Q: The target is a PLAT domain-containing protein from Pseudoalteromonas.

Target sequence: MNYITVAIALVTIPTSSDISLIFKNTASSSEHIVIDDQTEFQFLGSLSNGDKVFNYRRYFNGGLRASLRLVVIGVKHDLVGMYEINDWATHIDELCVYFDYPASTGNSICLESGRLPVQAWIDGALPTLFR

Starting nanobody sequence: EVQLVESGGGLVQPGGSLRLSCAASGFTFSVYDMSWVRQAPGKGLEWIGRISSYGSTKYNPSLESLVTISRDNSKNTLYLQMNSLRAEDTATYYCARVRGYSLYDLRDMDYWGQGTTVTVSS

A model of the two together, with the target as the first chain:
Amino acid sequence: MNYITVAIALVTIPTSSDISLIFKNTASSSEHIVIDDQTEFQFLGSLSNGDKVFNYRRYFNGGLRASLRLVVIGVKHDLVGMYEINDWATHIDELCVYFDYPASTGNSICLESGRLPVQAWIDGALPTLFR
Amino acid sequence: EVQLVESGGGLVQPGGSLRLSCAASGFTFSVYDMSWVRQAPGKGLEWIGRISSYGSTKYNPSLESLVTISRDNSKNTLYLQMNSLRAEDTATYYCARVRGYSLYDLRDMDYWGQGTTVTVSS
């Protein structure tokens, strides 16, 4: 599992240059996503509906705080949305994005009728898909 | 199931160097930020620094000249290199897994090792 950041992105390479460019171009159109030398992101894979799923983390407040999101980019390279998350997801299969949590507190976000849900249950919380 | 096991502590002379290790298991180490924290005898916990899953580091400014944090994700291992050690660096050293909100707030470190003791004495 390798990934790229803006300033340190060339230390580890988690995604192909095409996938990284898709993320940077699409995510940068959102006023809720900052991509700079304090940003790290990781391509997890694609769901069966073609949605591309990324871990995102950006450090701020002098590197003492971080914002974490699961970012979803559709087949047409459009921003589907993002969830605020507490920890990066660990892997993906055709239907679900998985986290290292007990199932009893919600450990996955899965396609429902071909789309990721507007509200997910993970880590005992109910984050909403937003743009 | 999450386990963090520190090792490498012991007795070292002032001015010496020591490398501590933290072996991680039971979770996907490569996606988590990790932290080192220490506790001197009779004192509170002191944050040393953290390292991102990609290797980016941030240190407590008072310790920055003494320490280097690194990790090897292929070995699920976190490291703390300490140099130019002084008697005041005598402490139990802990590694901890960081939740992603606050990188220095000990309340956001959800799993801790049992610690390894470093004694700096002539």

A: The structures and binding effects discussed here are all computed predictions rather than measurements.

Q: With the starting nanobody as the template, what does S52R in CDR2 do?

A: Predicted affinity decreases sharply. The binder's S52 hydrogen-bonds to target E40 and rests against target Y59, while the variant has no reliable modelled placement. Arginine could pair with glutamate in principle, but is probably too long for this spot.

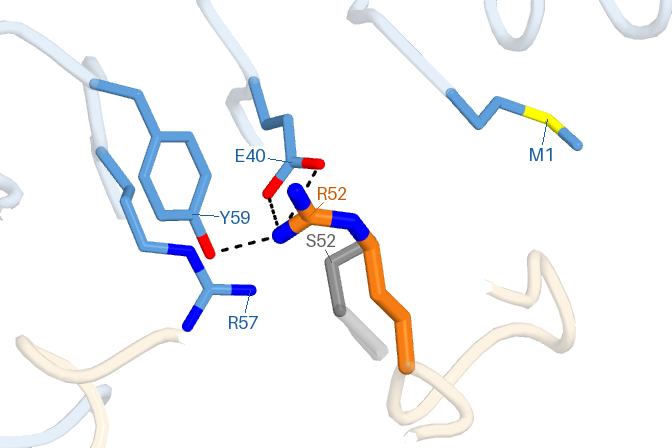
S52R beside target E40, R57 and Y59, with the old side chain gray, the new one orange and target residues blue. Here and below, any dashes link polar atoms that lie close in one sampled model; the description keeps to bonds found in a majority of the models.

Q: What about D33H+S53W+G100L?

A: This is a far poorer predicted binder. In the template, D33 forms a salt bridge with target R57, S53 hydrogen-bonds to the same arginine, and G100 pairs its backbone with that of target N86. The new contacts are uncertain. Lost charge or added bulk could be responsible, but no substitution can be singled out.

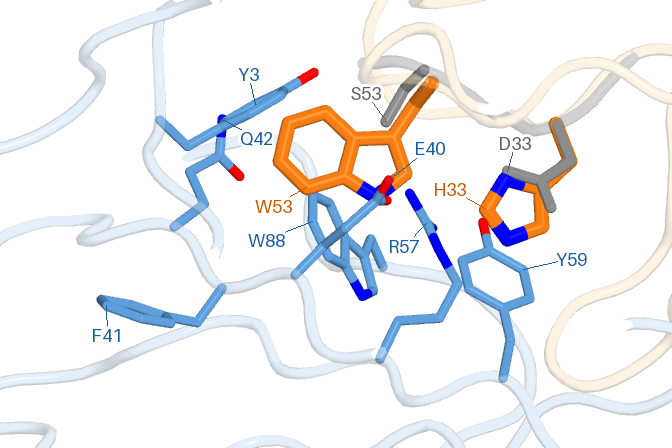
S53W and D33H, laid onto the template's pose, near target E40, R57, Y59 and W88.

Q: How does R99H in CDR3 fare?

A: The variant is predicted to bind much more weakly. The binder's R99 makes salt bridges with target D87 and D123. Histidine is shorter and mostly neutral, so it probably cannot hold both acids, though no dependable structure is available to confirm this.

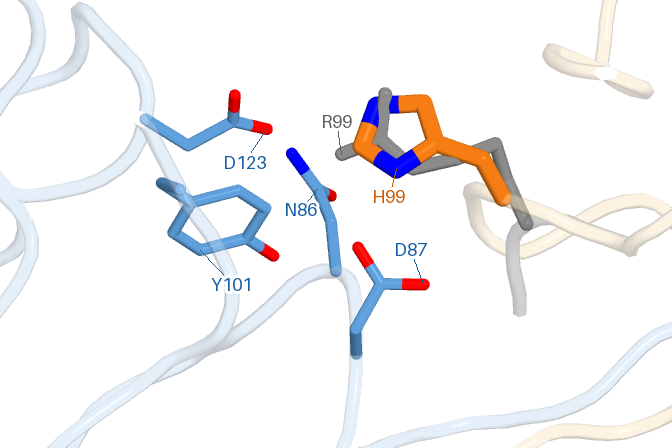
R99H with target N86, D87, Y101 and D123.

Q: And R50S+G100R+Y101L?

A: Together they are predicted to destabilize the complex greatly. The binder's R50 lies against target Y59 and hydrogen-bonds to the backbone of target G63. Binder G100 and Y101 make backbone hydrogen bonds with target N86 and A66. The variant cannot be placed with confidence, so it is unclear which contact gives way.

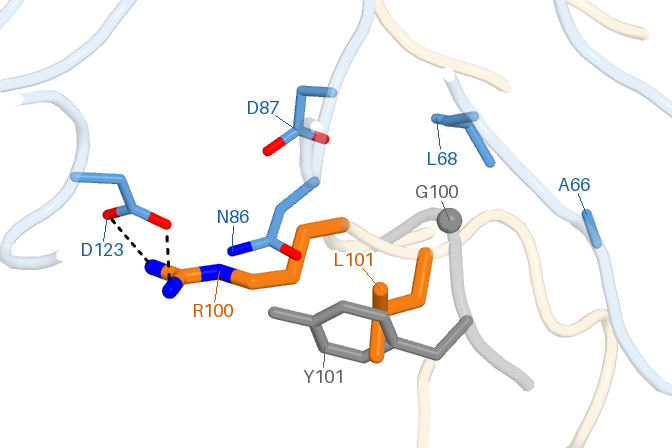
Y101L and G100R near target A66, L68, N86 and D87.

Q: What happens with V31M in CDR1?

A: A much weaker binder is expected. The template's V31 sits against target W88. Methionine keeps the hydrophobic character, but its longer chain may not fit where compact valine does; its actual position is unresolved.

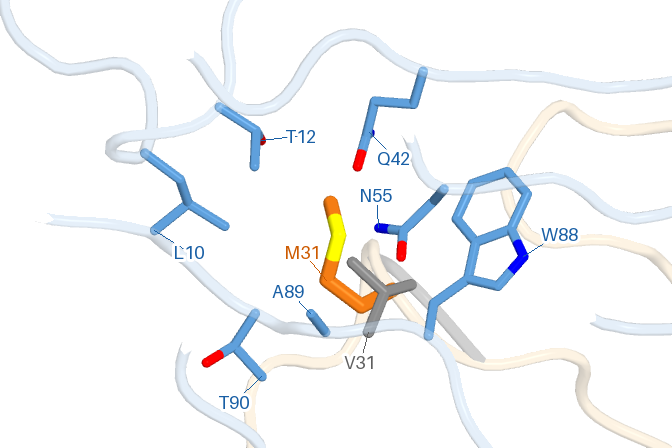
V31M among target residues including Q42, W88 and T90.

Q: What does R50M do by itself?

A: Predicted affinity decreases steeply, and no trustworthy binding mode emerges. Methionine might still cover target Y59, but it cannot donate arginine's hydrogen bond to the target G63 backbone. That suggests the polar tip of binder R50 matters.

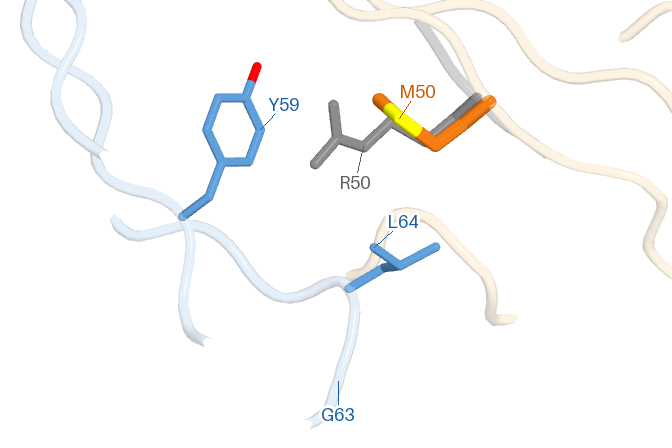
R50M beside target Y59, G63 and L64.

Q: How about S52T+Y54R+Y104G?

A: This variant is predicted to bind far more weakly. The template's Y54 touches target Y3, E40 and W88, its Y104 covers target L64, and its S52 bonds to target E40. Removing two aromatic rings plausibly costs packing, but the new interface is too uncertain to apportion the loss.

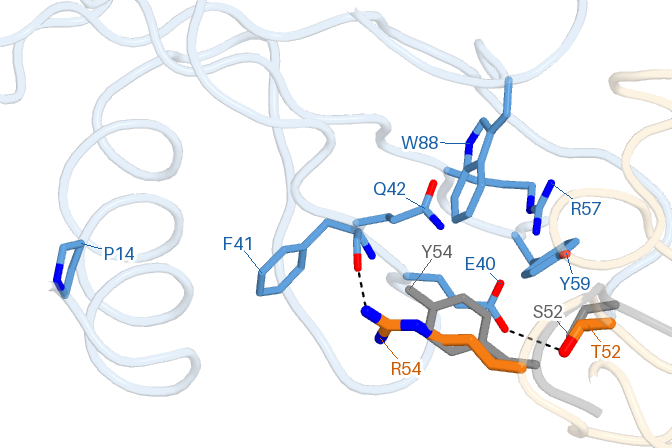
Y54R and S52T near target E40, F41, Y59 and W88.

Q: What comes of R50T+V98I+L103I?

A: It is a much poorer predicted binder, with no convincing fit to the target. The binder's L103 nestles against target Y59, L64, R65 and A66, whereas its V98 only grazes target D87. Isoleucine's different branching at 103 may disturb the packing, although losing R50 could be enough.

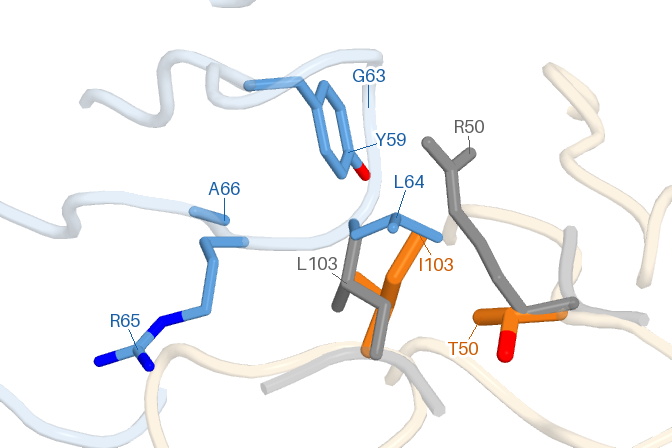
L103I and R50T with target Y59, G63, L64, R65 and A66.

Q: What does Y54F in CDR2 do?

A: Predicted affinity increases greatly, and this variant becomes the template. The binder's Y54 hydrogen-bonds to the backbone of target F41. Phenylalanine gives up that bond and the contact with target Y3, keeps target E40 and W88, and packs against target F41 and Q42. Without the hydroxyl, the ring may settle better: a hydrogen bond does not always repay the cost of burying a polar group.

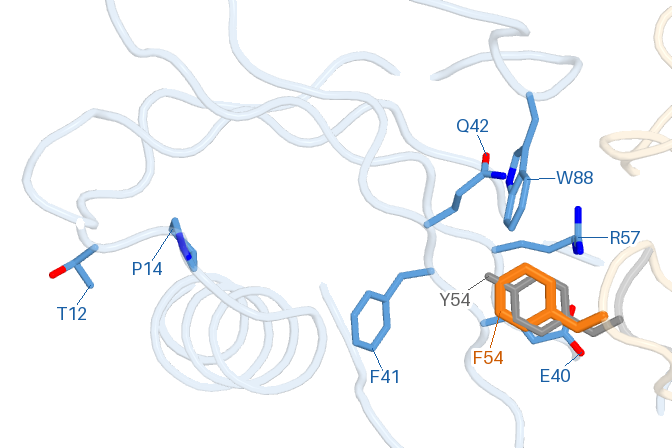
Y54F with target E40, F41, Q42 and W88.

Q: How does Y32H+S52T+L103G compare with that template?

A: It is expected to be a weaker binder. In the binder, H32 trades packing against target D87 for a hydrogen bond to target D100, and T52 loses the bond to target E40. Binder G103 keeps its backbone bond to target L64 but none of leucine's packing. Binder T28 also loses a hydrogen bond to target D100, and binder W47 loses contact with target L64. The losses appear to outweigh the gain.

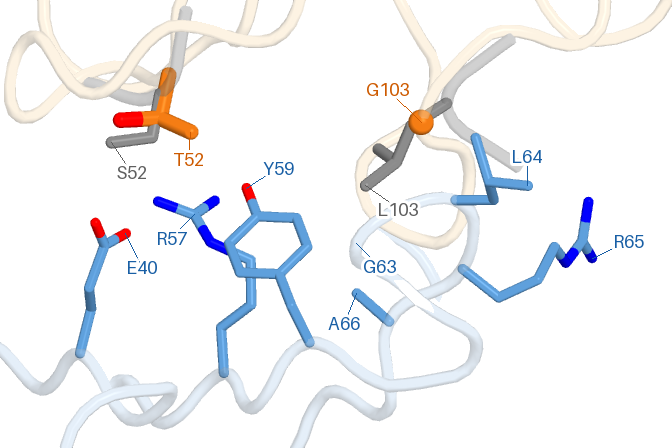
L103G and S52T near target E40, Y59, L64 and R65.

Q: And S56A+G100Y+S102G?

A: This set is predicted to destabilize the complex severely, leaving its geometry in doubt. The binder's S56 only brushes target E40, and its S102 skims target L64 and R65. Tyrosine at 100 might crowd the backbone pairing with target N86, or glycine at 102 might loosen the loop.

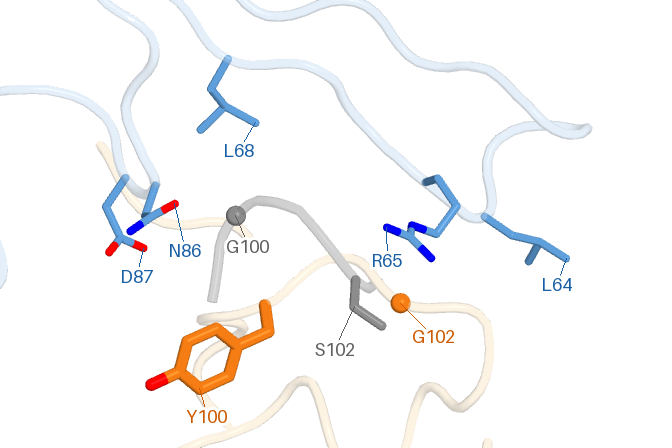
G100Y and S102G, overlaid on the template's pose, near target L64, R65, N86 and D87.

Q: What about D33I+R50S+G100H?

A: Predicted affinity decreases markedly, and the new contacts cannot be assigned. Isoleucine cannot reproduce the bonds from binder D33 to target R57 and Y59, serine lacks arginine's reach toward target G63, and histidine adds bulk near target N86. Any of these could contribute.

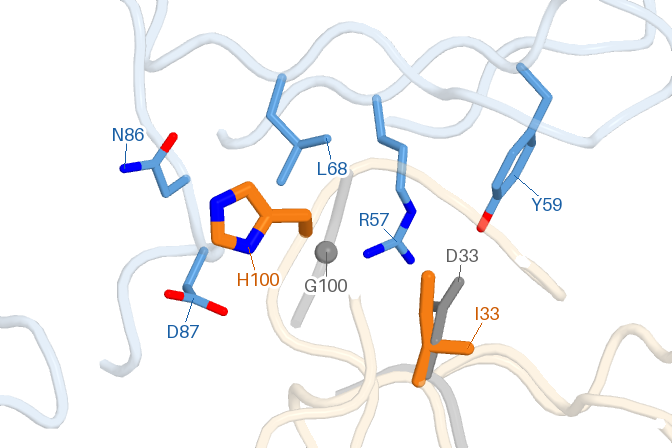
D33I and G100H with target R57, Y59, N86 and D87.

Q: How does R97K in CDR3 fare?

A: The variant is predicted to bind more tightly, so K97 joins F54 in the template. Neither arginine nor lysine holds a steady contact with the target here, so the contacts do not explain the gain.

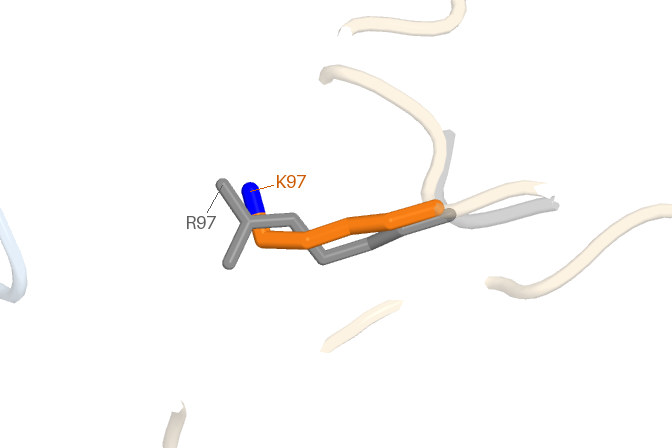
R97K, with no target residue close enough to be drawn.

Q: What does T28P in CDR1 do?

A: It gives a far poorer predicted binder. The binder's T28 hydrogen-bonds to target D100 through both backbone and side chain, and leans on target T90. Proline touches both residues but has neither a backbone NH nor a hydroxyl. The two missing bonds probably account for the drop.

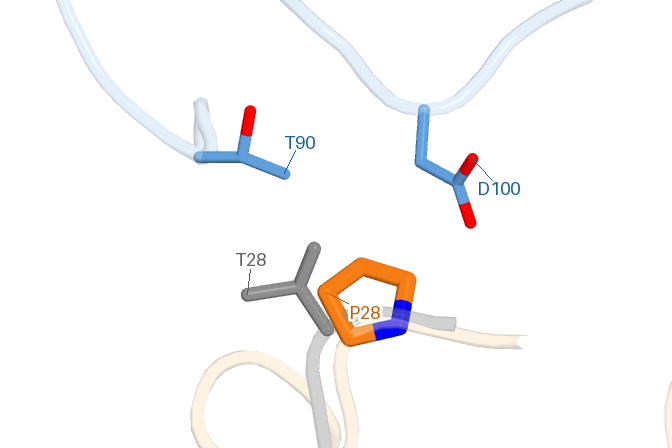
T28P beside target T90 and D100.

Q: What happens with F27M+S30P+Y32L?

A: This variant is predicted to bind more weakly. Binder position 27 still only grazes target D100, and 30 still has no lasting contact, but L32 loses tyrosine's packing against target D87 and D100. Contacts elsewhere shift both ways: binder K97 gains a salt bridge to target D87, while binder G100 loses a backbone bond to it. The lost ring is a plausible cause, though the trial does not isolate it.

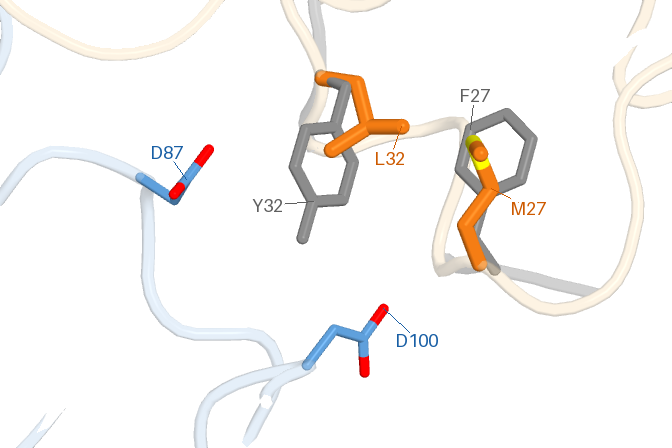
Y32L and F27M near target D87 and D100.

Q: How about K58A in CDR2?

A: Predicted affinity is essentially unchanged, and the template stays as it is. The lysine's hydrogen bond to the target G62 backbone gives way to alanine packing against target G63. Binder S56 gains a hydrogen bond to target E40 and binder D33 packs against target Y59, so the changes may cancel.

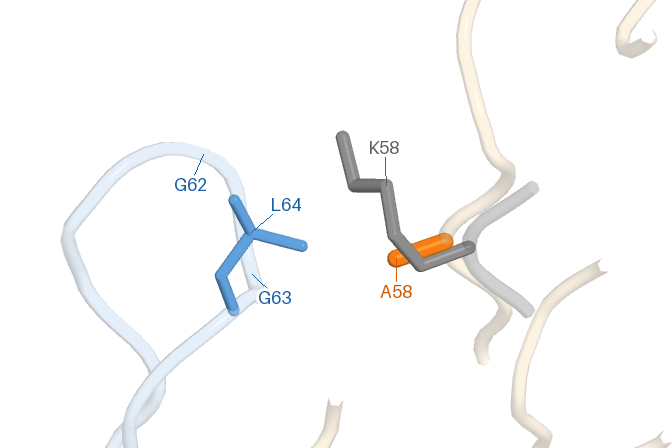
K58A with target G62, G63 and L64.

Q: And Y32H+K58A+S102D?

A: This combination is predicted to stabilize the complex and becomes the template. The binder's H32 hydrogen-bonds to target D87 and D100, its A58 touches target G63, and its D102 turns a glancing contact into a salt bridge with target R65. Among other shifts, binder K97 pairs with target D87, while binder F54 loses contact with target F41. Since K58A alone is neutral, H32, D102 or both probably supply the gain.

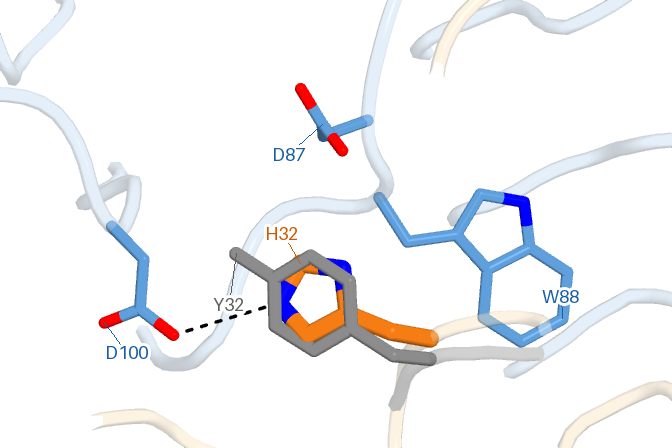
Y32H beside target D87, W88 and D100.

Q: Which design ranks best overall?

A: The one carrying Y32H+Y54F+K58A+R97K+S102D. It is expected to be a much stronger binder than the start, and its interface is modelled with confidence.

Its sequence: EVQLVESGGGLVQPGGSLRLSCAASGFTFSVHDMSWVRQAPGKGLEWIGRISSFGSTAYNPSLESLVTISRDNSKNTLYLQMNSLRAEDTATYYCAKVRGYDLYDLRDMDYWGQGTTVTVSS

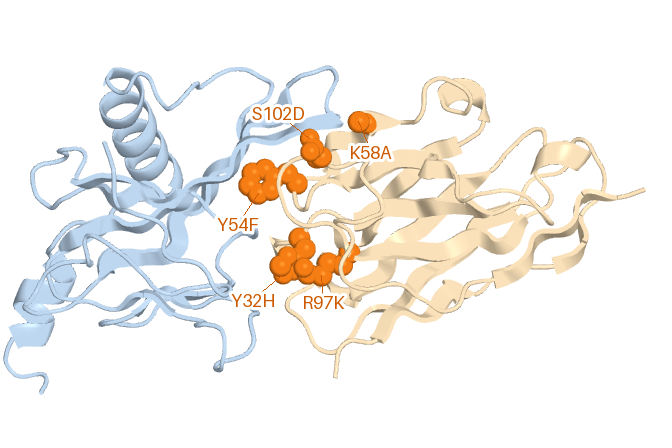
The whole final complex, with the target pale blue, the binder pale orange and side chains that differ from the start as orange spheres.

Q: What does this target want from a binder?

A: The predictions favor matched charges: binder D33 against target R57, and binder R99 against target D87 and D123. They also favor hydrogen bonds from binder T28 to target D100, binder R50 to target G63, and a small S52 to target E40. Lysine is preferred to arginine at binder 97, for unclear reasons. Histidine at 32 and aspartate at 102 look useful, but are supported only in combination.

For packing, the predictions favor phenylalanine at binder 54 and compact valine at 31, both against target W88. The best design also keeps L103 and Y104 over target L64, while its CDR3 backbone pairs with target N86, A66 and L64.

They disfavor proline at binder 28, long side chains at 31 or 52, and giving up the arginines at 50 or 99. Replacing binder D33, G100 or L103 also looks risky, though that evidence comes only from combined substitutions.